A threonine on one helix of the target, an antibiotic biosynthesis monooxygenase, meets side chains from two loops of the starting nanobody. Around it lie methionines, alanines and a lysine, with strands nearby. The structures here are models, so read every effect on binding as a prediction and never as a measurement.

Target sequence: MVIIYAEIDVDPAGQHETLANSVAFANESLGERGCIGYLFTLDSQKPGLMYVLERWENDEDLEAHMHTARSADFAKWMTGVARKVRVNRYTVSDDKSDSFRQASTELMGDSVET

Starting nanobody: QVQLVESGGGLVQPGGSLRLSCAASGFTISDYVIGWYRQAPGKQRELVARFVDGFPPRYADSVKGRFTISGDNAKNTVYLQMNSLKPEDTAVYYCNADSFPGFLFGGGDSYWGQGTQVTVSS

The predicted pose of the binder on its target:
């Protein structure tokens, strides 16, 4: 599994429009091969700071996504409106969420679905 | 074949001006992030200015108000107008082109020119 984590600094005056366009892009991307999750959000305390979290099955599916015309157009637009971007790309060999969820379930009962 | 050719470097006195040119071939400058970088002896290469066609340019704080980046789509060329030059602006200046996914997400194609020397000295 591949995880993309990004921090994107934009003009606070346009942050909600930037988020709306980004969410639209993310929603279309969820239909692509190997897209497990695609999330944009705003920081609740730091105006203009956005976060991105992407989850992909493998590098090949992520690379195919990045080479689409739709992704190129979105990347051009985001690069133009962003003041600063930081991105990390991680390869994940293990998912231990079941172990973590089991501990959380004991504290909170049978309420959380994965 | 992608190619970037810088020109316009030279020796200039403090307070002087130079205009650098980055002529691109093998791609259209409107499809790439174009940046001017500089590297002084013993220092890391740093971004000076960024051009994205259709958007306001971005500048390093050290050059704001003195340097202007611009593009000419008809000539497929990006310029760096450098005014009020200081001795600390002395460096090799490089033109760079990144694909938009590569700039934003990493891992894309990145192209560099050969560099042009700028020397600010009395």
């Amino acid at each position: 599994m591949v995880i993309i984590y990004a921090e994107i600094d934009v003009d606070p005056a346009g942050q909600h429009e930037t988020l709306a366009n980004s969410v639209a892009f993310a929603n279309e991307s969820l239909g692509e091969r190997g897209c497990i999750g695609y999330l944009f959000t705003l920081d609740s305390q730091k105006p203009g700071l956005m976060y991105v979290l992407e989850r992909w099955e493998n590098d090949e599916d992520l690379e195919a996504h990045m080479h689409t015309a739709r992704s190129a157009d979105f990347a051009k637009w985001m690069t133009g409106v962003a003041r600063k971007v930081r991105v990390n790309r991680y390869t994940v060999s293990d998912d231990k969420s079941d172990s973590f969820r089991q501990a959380s379930t004991e504290l909170m009962g049978d309420s959380v679905e994965t | 074949q992608v190619q970037l050719v810088e020109s316009g470097g030279g020796l200039v006195q403090p307070g002087g001006s130079l205009r650098l040119s980055c002529a691109a071939s093998g791609f259209t400058i409107s499809d790439y992030v174009i940046g001017w970088y500089r590297q002084a002896p013993g220092k890391q290469r740093e971004l000076v200015a960024r051009f994205v066609d259709g958007f306001p340019p971005r500048y390093a704080d050290s050059v704001k108000g003195r340097f202007t980046i611009s593009g000419d789509n008809a000539k497929n060329t990006v310029y760096l107008q450098m005014n009020s030059l200081k001795p600390e602006d002395t460096a090799v200046y490089y033109c760079n082109a990144d694909s938009f996914p590569g700039f934003l997400f990493g891992g894309g194609d990145s192209y560099w020119g050969q560099g042009t020397q700028v020397t600010v000295s009395s």

Numbering runs sequentially along each chain and follows no antibody scheme. Each step makes substitutions in the binder and compares the result with the working design, the best so far.

## Step 1: Position 104

Problem: Leu104, in the binder's CDR3 loop, rests against the target's Ala75 and Met78. Does threonine in its place enhance predicted binding?

Solution: No, it diminishes it, and the model no longer settles on a reliable pose. Threonine is shorter and more polar, so it probably covers this nonpolar patch poorly. Leucine stays.

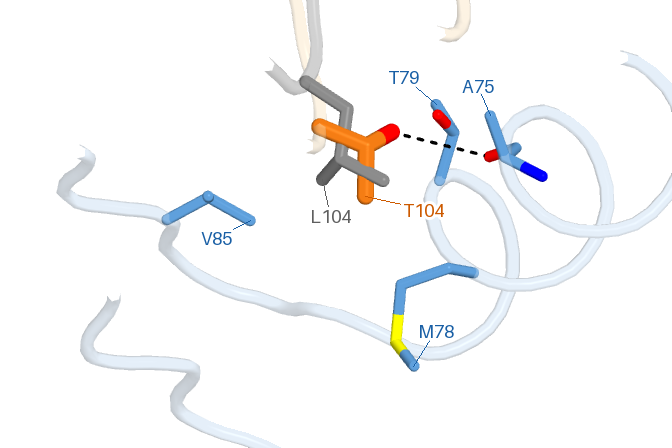
Threonine in place of Leu104 near Ala75 and Met78, with the old side chain gray, the new one orange and target residues blue. The close-ups each come from a single predicted structure, whose polar contacts are dashed; the text goes by what most predictions agree on, which may be fewer bonds.

## Step 2: Position 105

Problem: Phe105 in CDR3 touches the target's Met66. Should tyrosine in its place bind worse than the working design?

Solution: No, it should bind about the same. Tyrosine keeps Met66, reaches the target's Ile4 and Glu54, and hydrogen-bonds to Tyr38 and Glu54. Those bonds may only repay the cost of taking its hydroxyl out of water. Phenylalanine is retained.

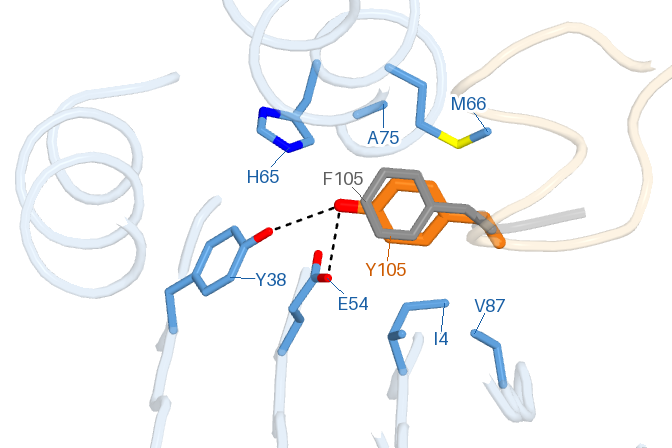
Tyrosine in place of Phe105, with the target's Tyr38, Glu54 and Met66.

## Step 3: Positions 50 and 104

Problem: Try lysine in place of Arg50 and asparagine in place of Leu104. The CDR2 arginine hydrogen-bonds to the target backbone at Thr79 and Ala82, while the leucine meets Ala75 and Met78. Is binding affected?

Solution: It seems so: predicted binding weakens greatly, with no dependable pose. Lost backbone bonds, lost nonpolar contact or both could be responsible. Neither substitution is kept.

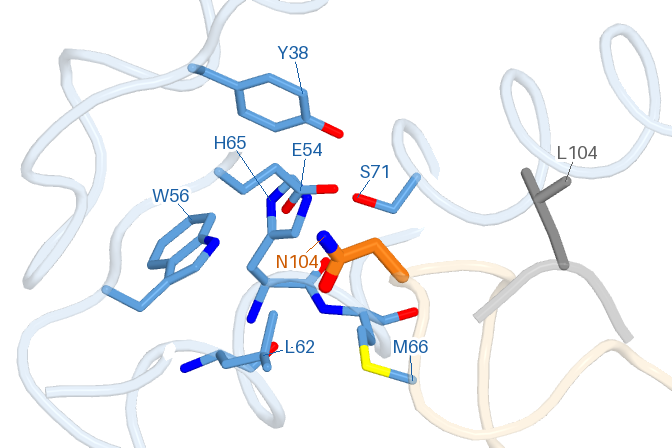
Asparagine in place of Leu104, laid onto the earlier design's pose, with the target's Tyr38, His65 and Met66.

## Step 4: Position 101

Problem: Pro101 in CDR3 lies against the target's Met66, Ala72 and Ala75. Is binding enhanced by leucine in its place?

Solution: No, the prediction is essentially unaltered. Leucine holds Met66 and Ala75 but not Ala72, suggesting that either nonpolar side chain serves. Proline remains.

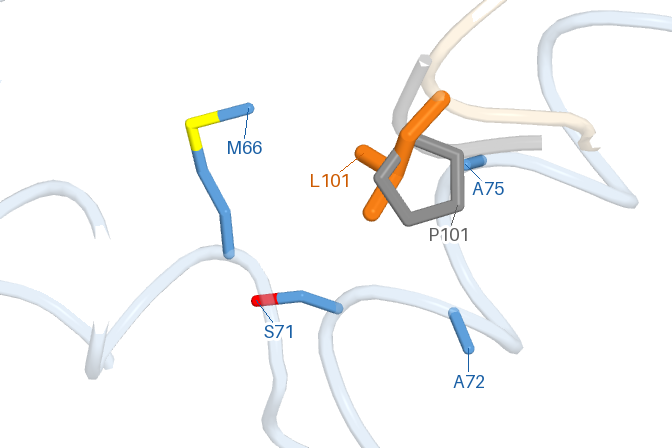
Leucine in place of Pro101, beside the target's Met66, Ala72 and Ala75.

## Step 5: Positions 100 and 103

Problem: In CDR3, Phe100 covers the target's Ala75, Lys76 and Thr79, and Phe103 also touches Thr79. Should isoleucine in place of Phe100, with arginine in place of Phe103, bind worse?

Solution: Yes, it is predicted to, and its pose is uncertain. Removing two rings and adding a charge may spoil the nonpolar packing, though the effects cannot be separated. Both rings stay.

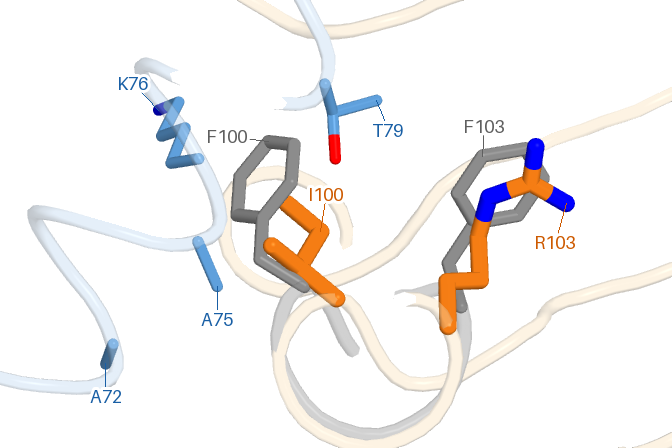
Isoleucine in place of Phe100 and arginine in place of Phe103, near the target's Lys76 and Thr79.

## Step 6: Position 55

Problem: Phe55 in CDR2 leans on the target's Trp77 and Gly80. Does isoleucine in its place affect binding?

Solution: It seems to: predicted binding improves. Isoleucine touches the target's Lys76 instead, and the binder's Arg50 gains a backbone bond to Arg83, although some contacts elsewhere lapse. The smaller side chain may let CDR2 sit more comfortably. This becomes the working design.

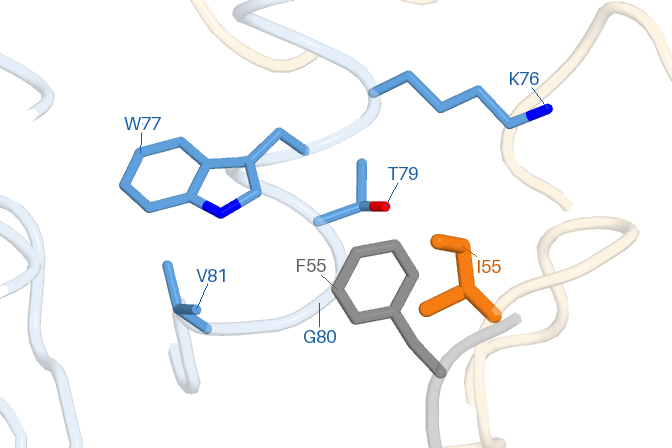
Isoleucine in place of Phe55, with the target's Lys76, Trp77 and Gly80.

## Step 7: Positions 52 and 55

Problem: In CDR2, Val52 contacts the target's Lys76 and Thr79, and Ile55 contacts Lys76. Is binding enhanced by isoleucine in place of Val52 and valine in place of Ile55?

Solution: No, predicted binding is diminished. Ile52 only grazes Thr79, Val55 has no lasting contact, and the pose shifts, costing Arg50 its bonds to the target backbone. The fit seems sensitive to where a single carbon sits. The pair is dropped.

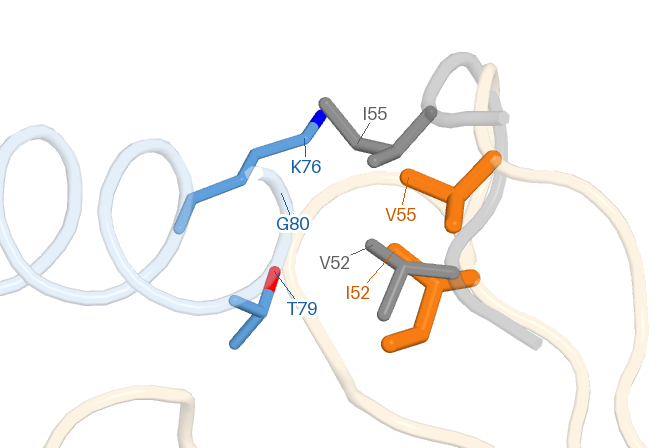
Isoleucine in place of Val52 and valine in place of Ile55, near the target's Lys76 and Thr79.

## Step 8: Positions 100 and 104

Problem: Phe100 now touches the target's Lys76, and Leu104 meets Phe74, Ala75 and Met78. Should tyrosine in place of Phe100, with aspartate in place of Leu104, bind worse?

Solution: Yes, far worse by prediction, and no trustworthy pose emerges. A carboxylate would be costly to bury on that nonpolar patch, but the tyrosine may contribute too. Both are discarded.

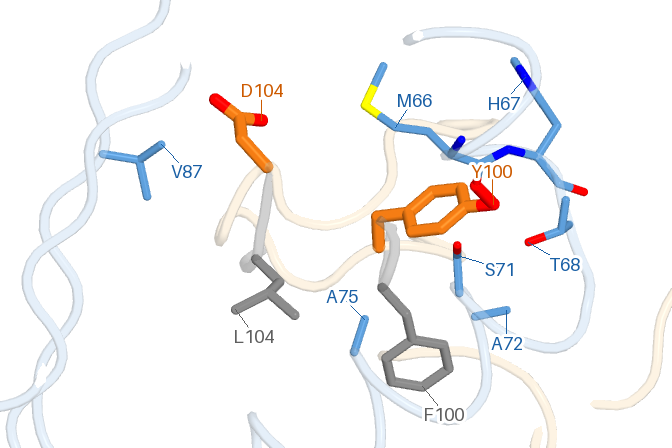
Aspartate in place of Leu104 and tyrosine in place of Phe100, with the target's Met66, Ala72 and Ala75.

## Step 9: Position 98

Problem: Asp98 in CDR3 makes no steady contact with the target. Does glutamate in its place affect binding?

Solution: It seems to: modelled binding improves. Glutamate makes no steady contact either, though the binder's Arg58 gains a salt bridge to the target's Asp11. The effect may be indirect, and the contacts leave it largely unexplained. Glu98 is carried forward.

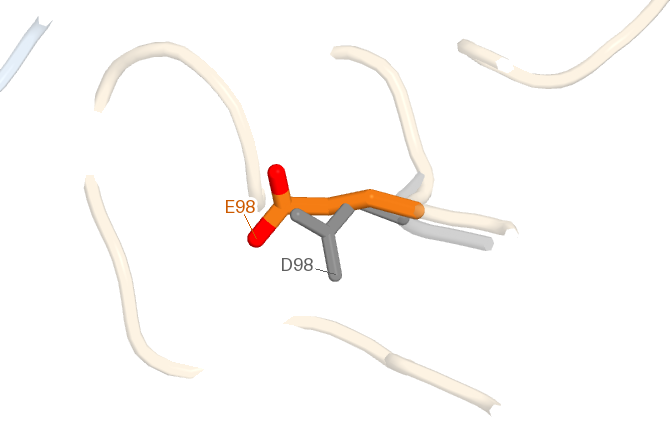
Glutamate in place of Asp98, with no target residue close enough to draw.

## Step 10: Positions 58 and 105

Problem: Arg58 in CDR2 pairs with the target's Asp11 and bonds to the backbone of Gly80 and Ala82. Phe105 touches the target's Phe25, Met66 and Ser71. Is binding enhanced by methionine in place of Arg58 and tyrosine in place of Phe105?

Solution: Yes, the model finds it enhanced. Methionine lies along the target's Val81, Ala82 and Arg83, perhaps helped by bringing no positive charge near that arginine. Tyrosine hydrogen-bonds to the target's Tyr38, Glu54 and His65. It was neutral alone in an earlier design, which points toward methionine without proving the case. Both join the working design.

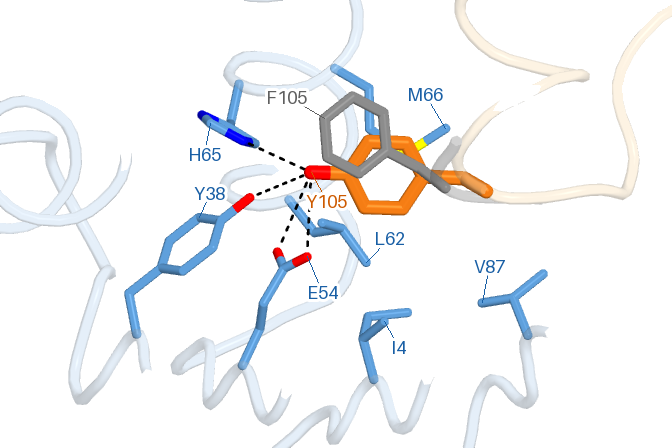
Tyrosine in place of Phe105, among the target's Tyr38, Glu54, His65 and Met66.

## Step 11: Position 50

Problem: Arg50 bonds to the target backbone at Thr79 and Ala82. Should lysine in its place bind worse?

Solution: Yes, it is expected to bind far worse. Lysine barely reaches Ala82, and the binder's Met58 loses the target's Val81 and Ala82. Charge alone seems insufficient: arginine's broad guanidinium group can bridge backbone carbonyls that lysine's single amine may not. Arginine stays.

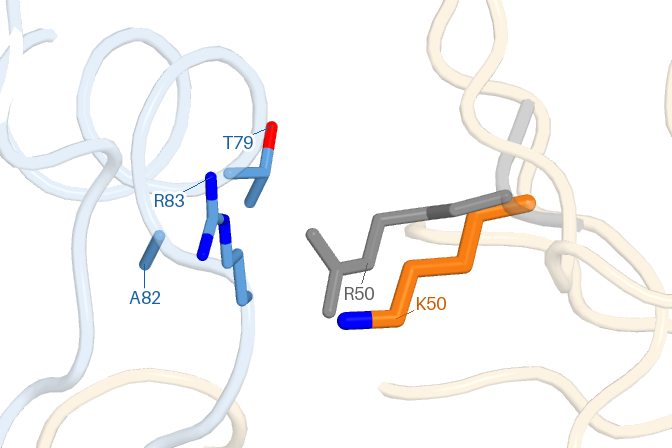
Lysine in place of Arg50, near the target's Thr79 and Ala82.

## Step 12: Positions 100 and 104

Problem: Phe100 rests on the target's Lys76 and Thr79, and Leu104 on Phe74, Ala75 and Met78. Do leucine in place of Phe100 and histidine in place of Leu104 affect binding?

Solution: They seem to: predicted binding weakens sharply. Leu100 touches Ala75 and Lys76, and histidine keeps all three neighbors. Its polar ring may suit them poorly, though this pair cannot show that. Neither is adopted.

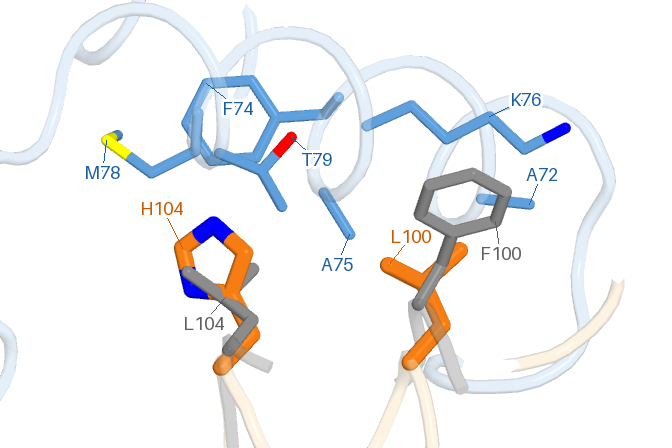
Histidine in place of Leu104 and leucine in place of Phe100, with the target's Phe74, Ala75, Lys76 and Met78.

## Step 13: Position 103

Problem: Phe103 now spans the target's Met78, Thr79, Ala82 and Val85. Is binding enhanced by alanine in its place?

Solution: No, it is greatly diminished in the prediction. Alanine holds none of these contacts, and the binder's Val33 and Val52 also lose Thr79. The ring probably fills a hollow and steadies its neighbors. Phe103 is kept.

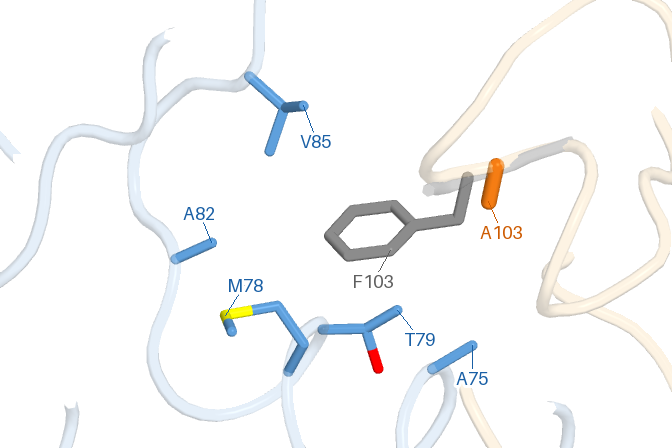
Alanine in place of Phe103, facing the target's Met78, Thr79, Ala82 and Val85.

## Step 14: Positions 57 and 100

Problem: Pro57 in CDR2 has no regular target contact, while Phe100 meets the target's Lys76 and Thr79. Should methionine in place of Pro57, with leucine in place of Phe100, bind worse?

Solution: No, the model expects it to bind better. Methionine reaches the target's Lys76 and Gly80, leucine covers Ala72, Ala75 and Lys76, and the binder's Asp53 forms a salt bridge with Lys76. Enclosing that lysine's stem while pairing its charge plausibly helps. Both are carried forward, and histidine now looks the likelier cause in step 12.

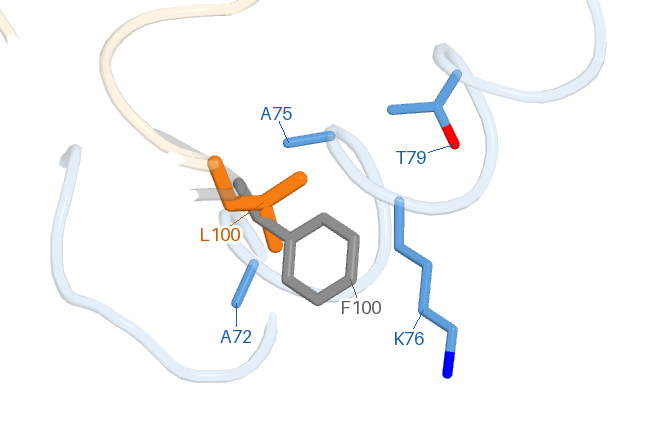
Leucine in place of Phe100, against the target's Ala72, Ala75 and Lys76.

## Step 15: Position 33

Problem: Val33 in CDR1 touches the target's Thr79. Does tyrosine in its place affect binding?

Solution: It seems to: computed binding weakens greatly. Tyrosine still touches Thr79, so the contacts offer no explanation, though a large ring may crowd this busy spot. Valine remains.

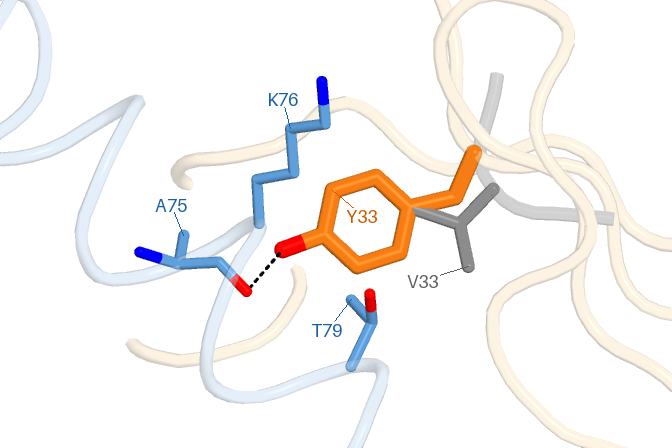
Tyrosine in place of Val33, near the target's Thr79.

## Step 16: Positions 55 and 100

Problem: Ile55 now just brushes the target's Lys76, and Leu100 covers Ala72, Ala75 and Lys76. Is binding enhanced by aspartate in place of Ile55 and phenylalanine in place of Leu100?

Solution: No, modelled binding is diminished. Asp55 forms a salt bridge with Lys76, but the binder's Asp53 loses its own, and phenylalanine misses Ala72. One bridge apparently just replaces another, and either substitution could explain the decline. Both are set aside.

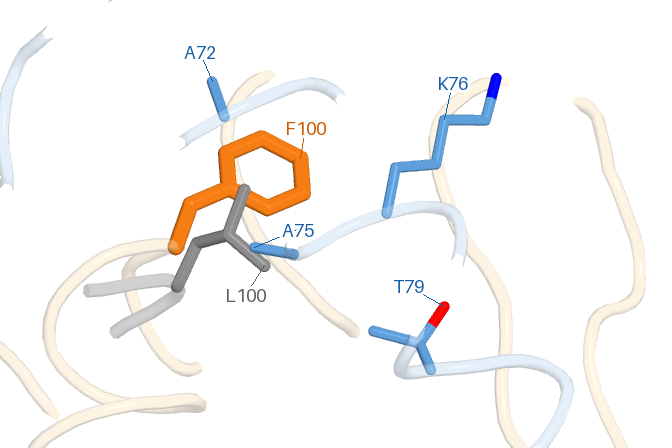
Phenylalanine in place of Leu100, with the target's Ala72, Ala75 and Lys76.

## Step 17: Position 50

Problem: Arg50 lies against the target's Thr79 and bonds to its backbone and that of Ala82. Should glutamate in its place bind worse?

Solution: Yes, far worse in the model, which finds no convincing pose. A carboxylate cannot donate hydrogen bonds to backbone carbonyls and probably repels them. Arginine stays.

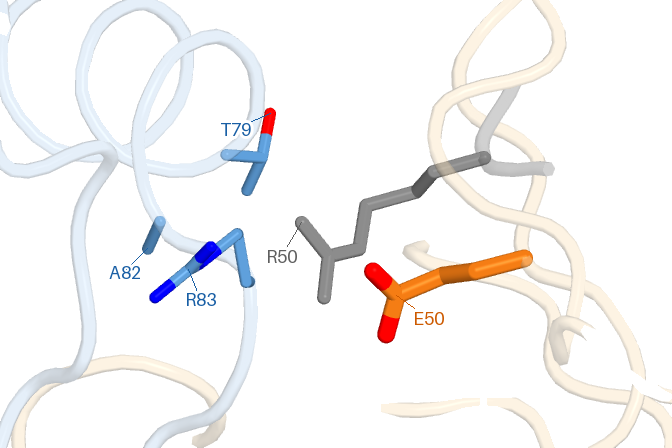
Glutamate in place of Arg50, near the target's Thr79 and Ala82.

## Step 18: Position 100

Problem: Leu100 sits on the target's Ala72, Ala75 and Lys76. Does tyrosine in its place affect binding?

Solution: It seems to: predicted binding weakens. Tyrosine touches the same three residues, so the cause is unclear, but a compact aliphatic group may fit this helix face better. Leucine is retained.

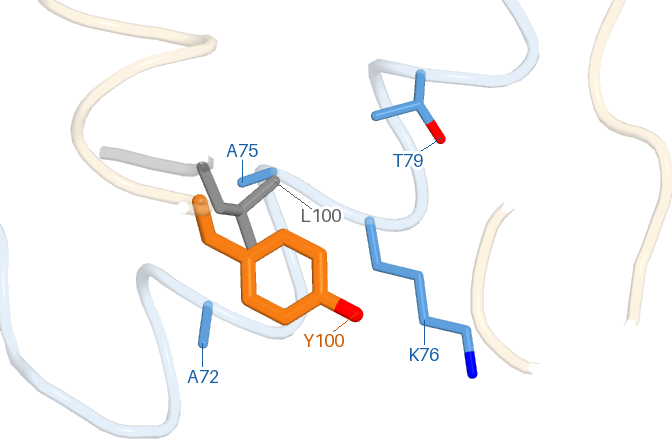
Tyrosine in place of Leu100, beside the target's Ala72, Ala75 and Lys76.

## What the target wants

The best design overall comes from step 14. It carries Ile55, Met57, Met58, Glu98, Leu100 and Tyr105, has a confidently modelled interface, and is predicted to bind far better than the starting nanobody.

Final sequence: QVQLVESGGGLVQPGGSLRLSCAASGFTISDYVIGWYRQAPGKQRELVARFVDGIPMMYADSVKGRFTISGDNAKNTVYLQMNSLKPEDTAVYYCNAESLPGFLYGGGDSYWGQGTQVTVSS

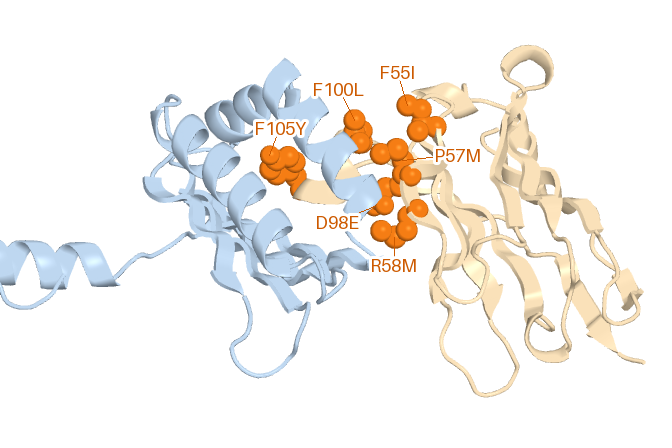
The final complex, with the target pale blue, the binder pale orange and side chains that differ from the start as orange spheres.

The predictions favor a mostly nonpolar grip on the helix around the target's Thr79, anchored by the binder's Arg50 bonding to the backbone of Thr79 and Ala82. In CDR3, they favor a large ring at 103 against the target's Met78 and Val85, leucine at 104 against Phe74, Ala75 and Met78, and leucine over tyrosine at 100. Tyrosine at 105 is accommodated, with the target's Tyr38 and His65 as partners.

In CDR2, they favor isoleucine over phenylalanine at 55, and Asp53 pairs with the target's Lys76. Methionines at 57 and 58 add nonpolar contact, though neither was tested alone. Glutamate at 98 is preferred for unclear reasons.

The predictions argue against lysine or glutamate at binder position 50, polar or charged side chains at 104, shrinking the ring at 103, and a bulky ring at 33.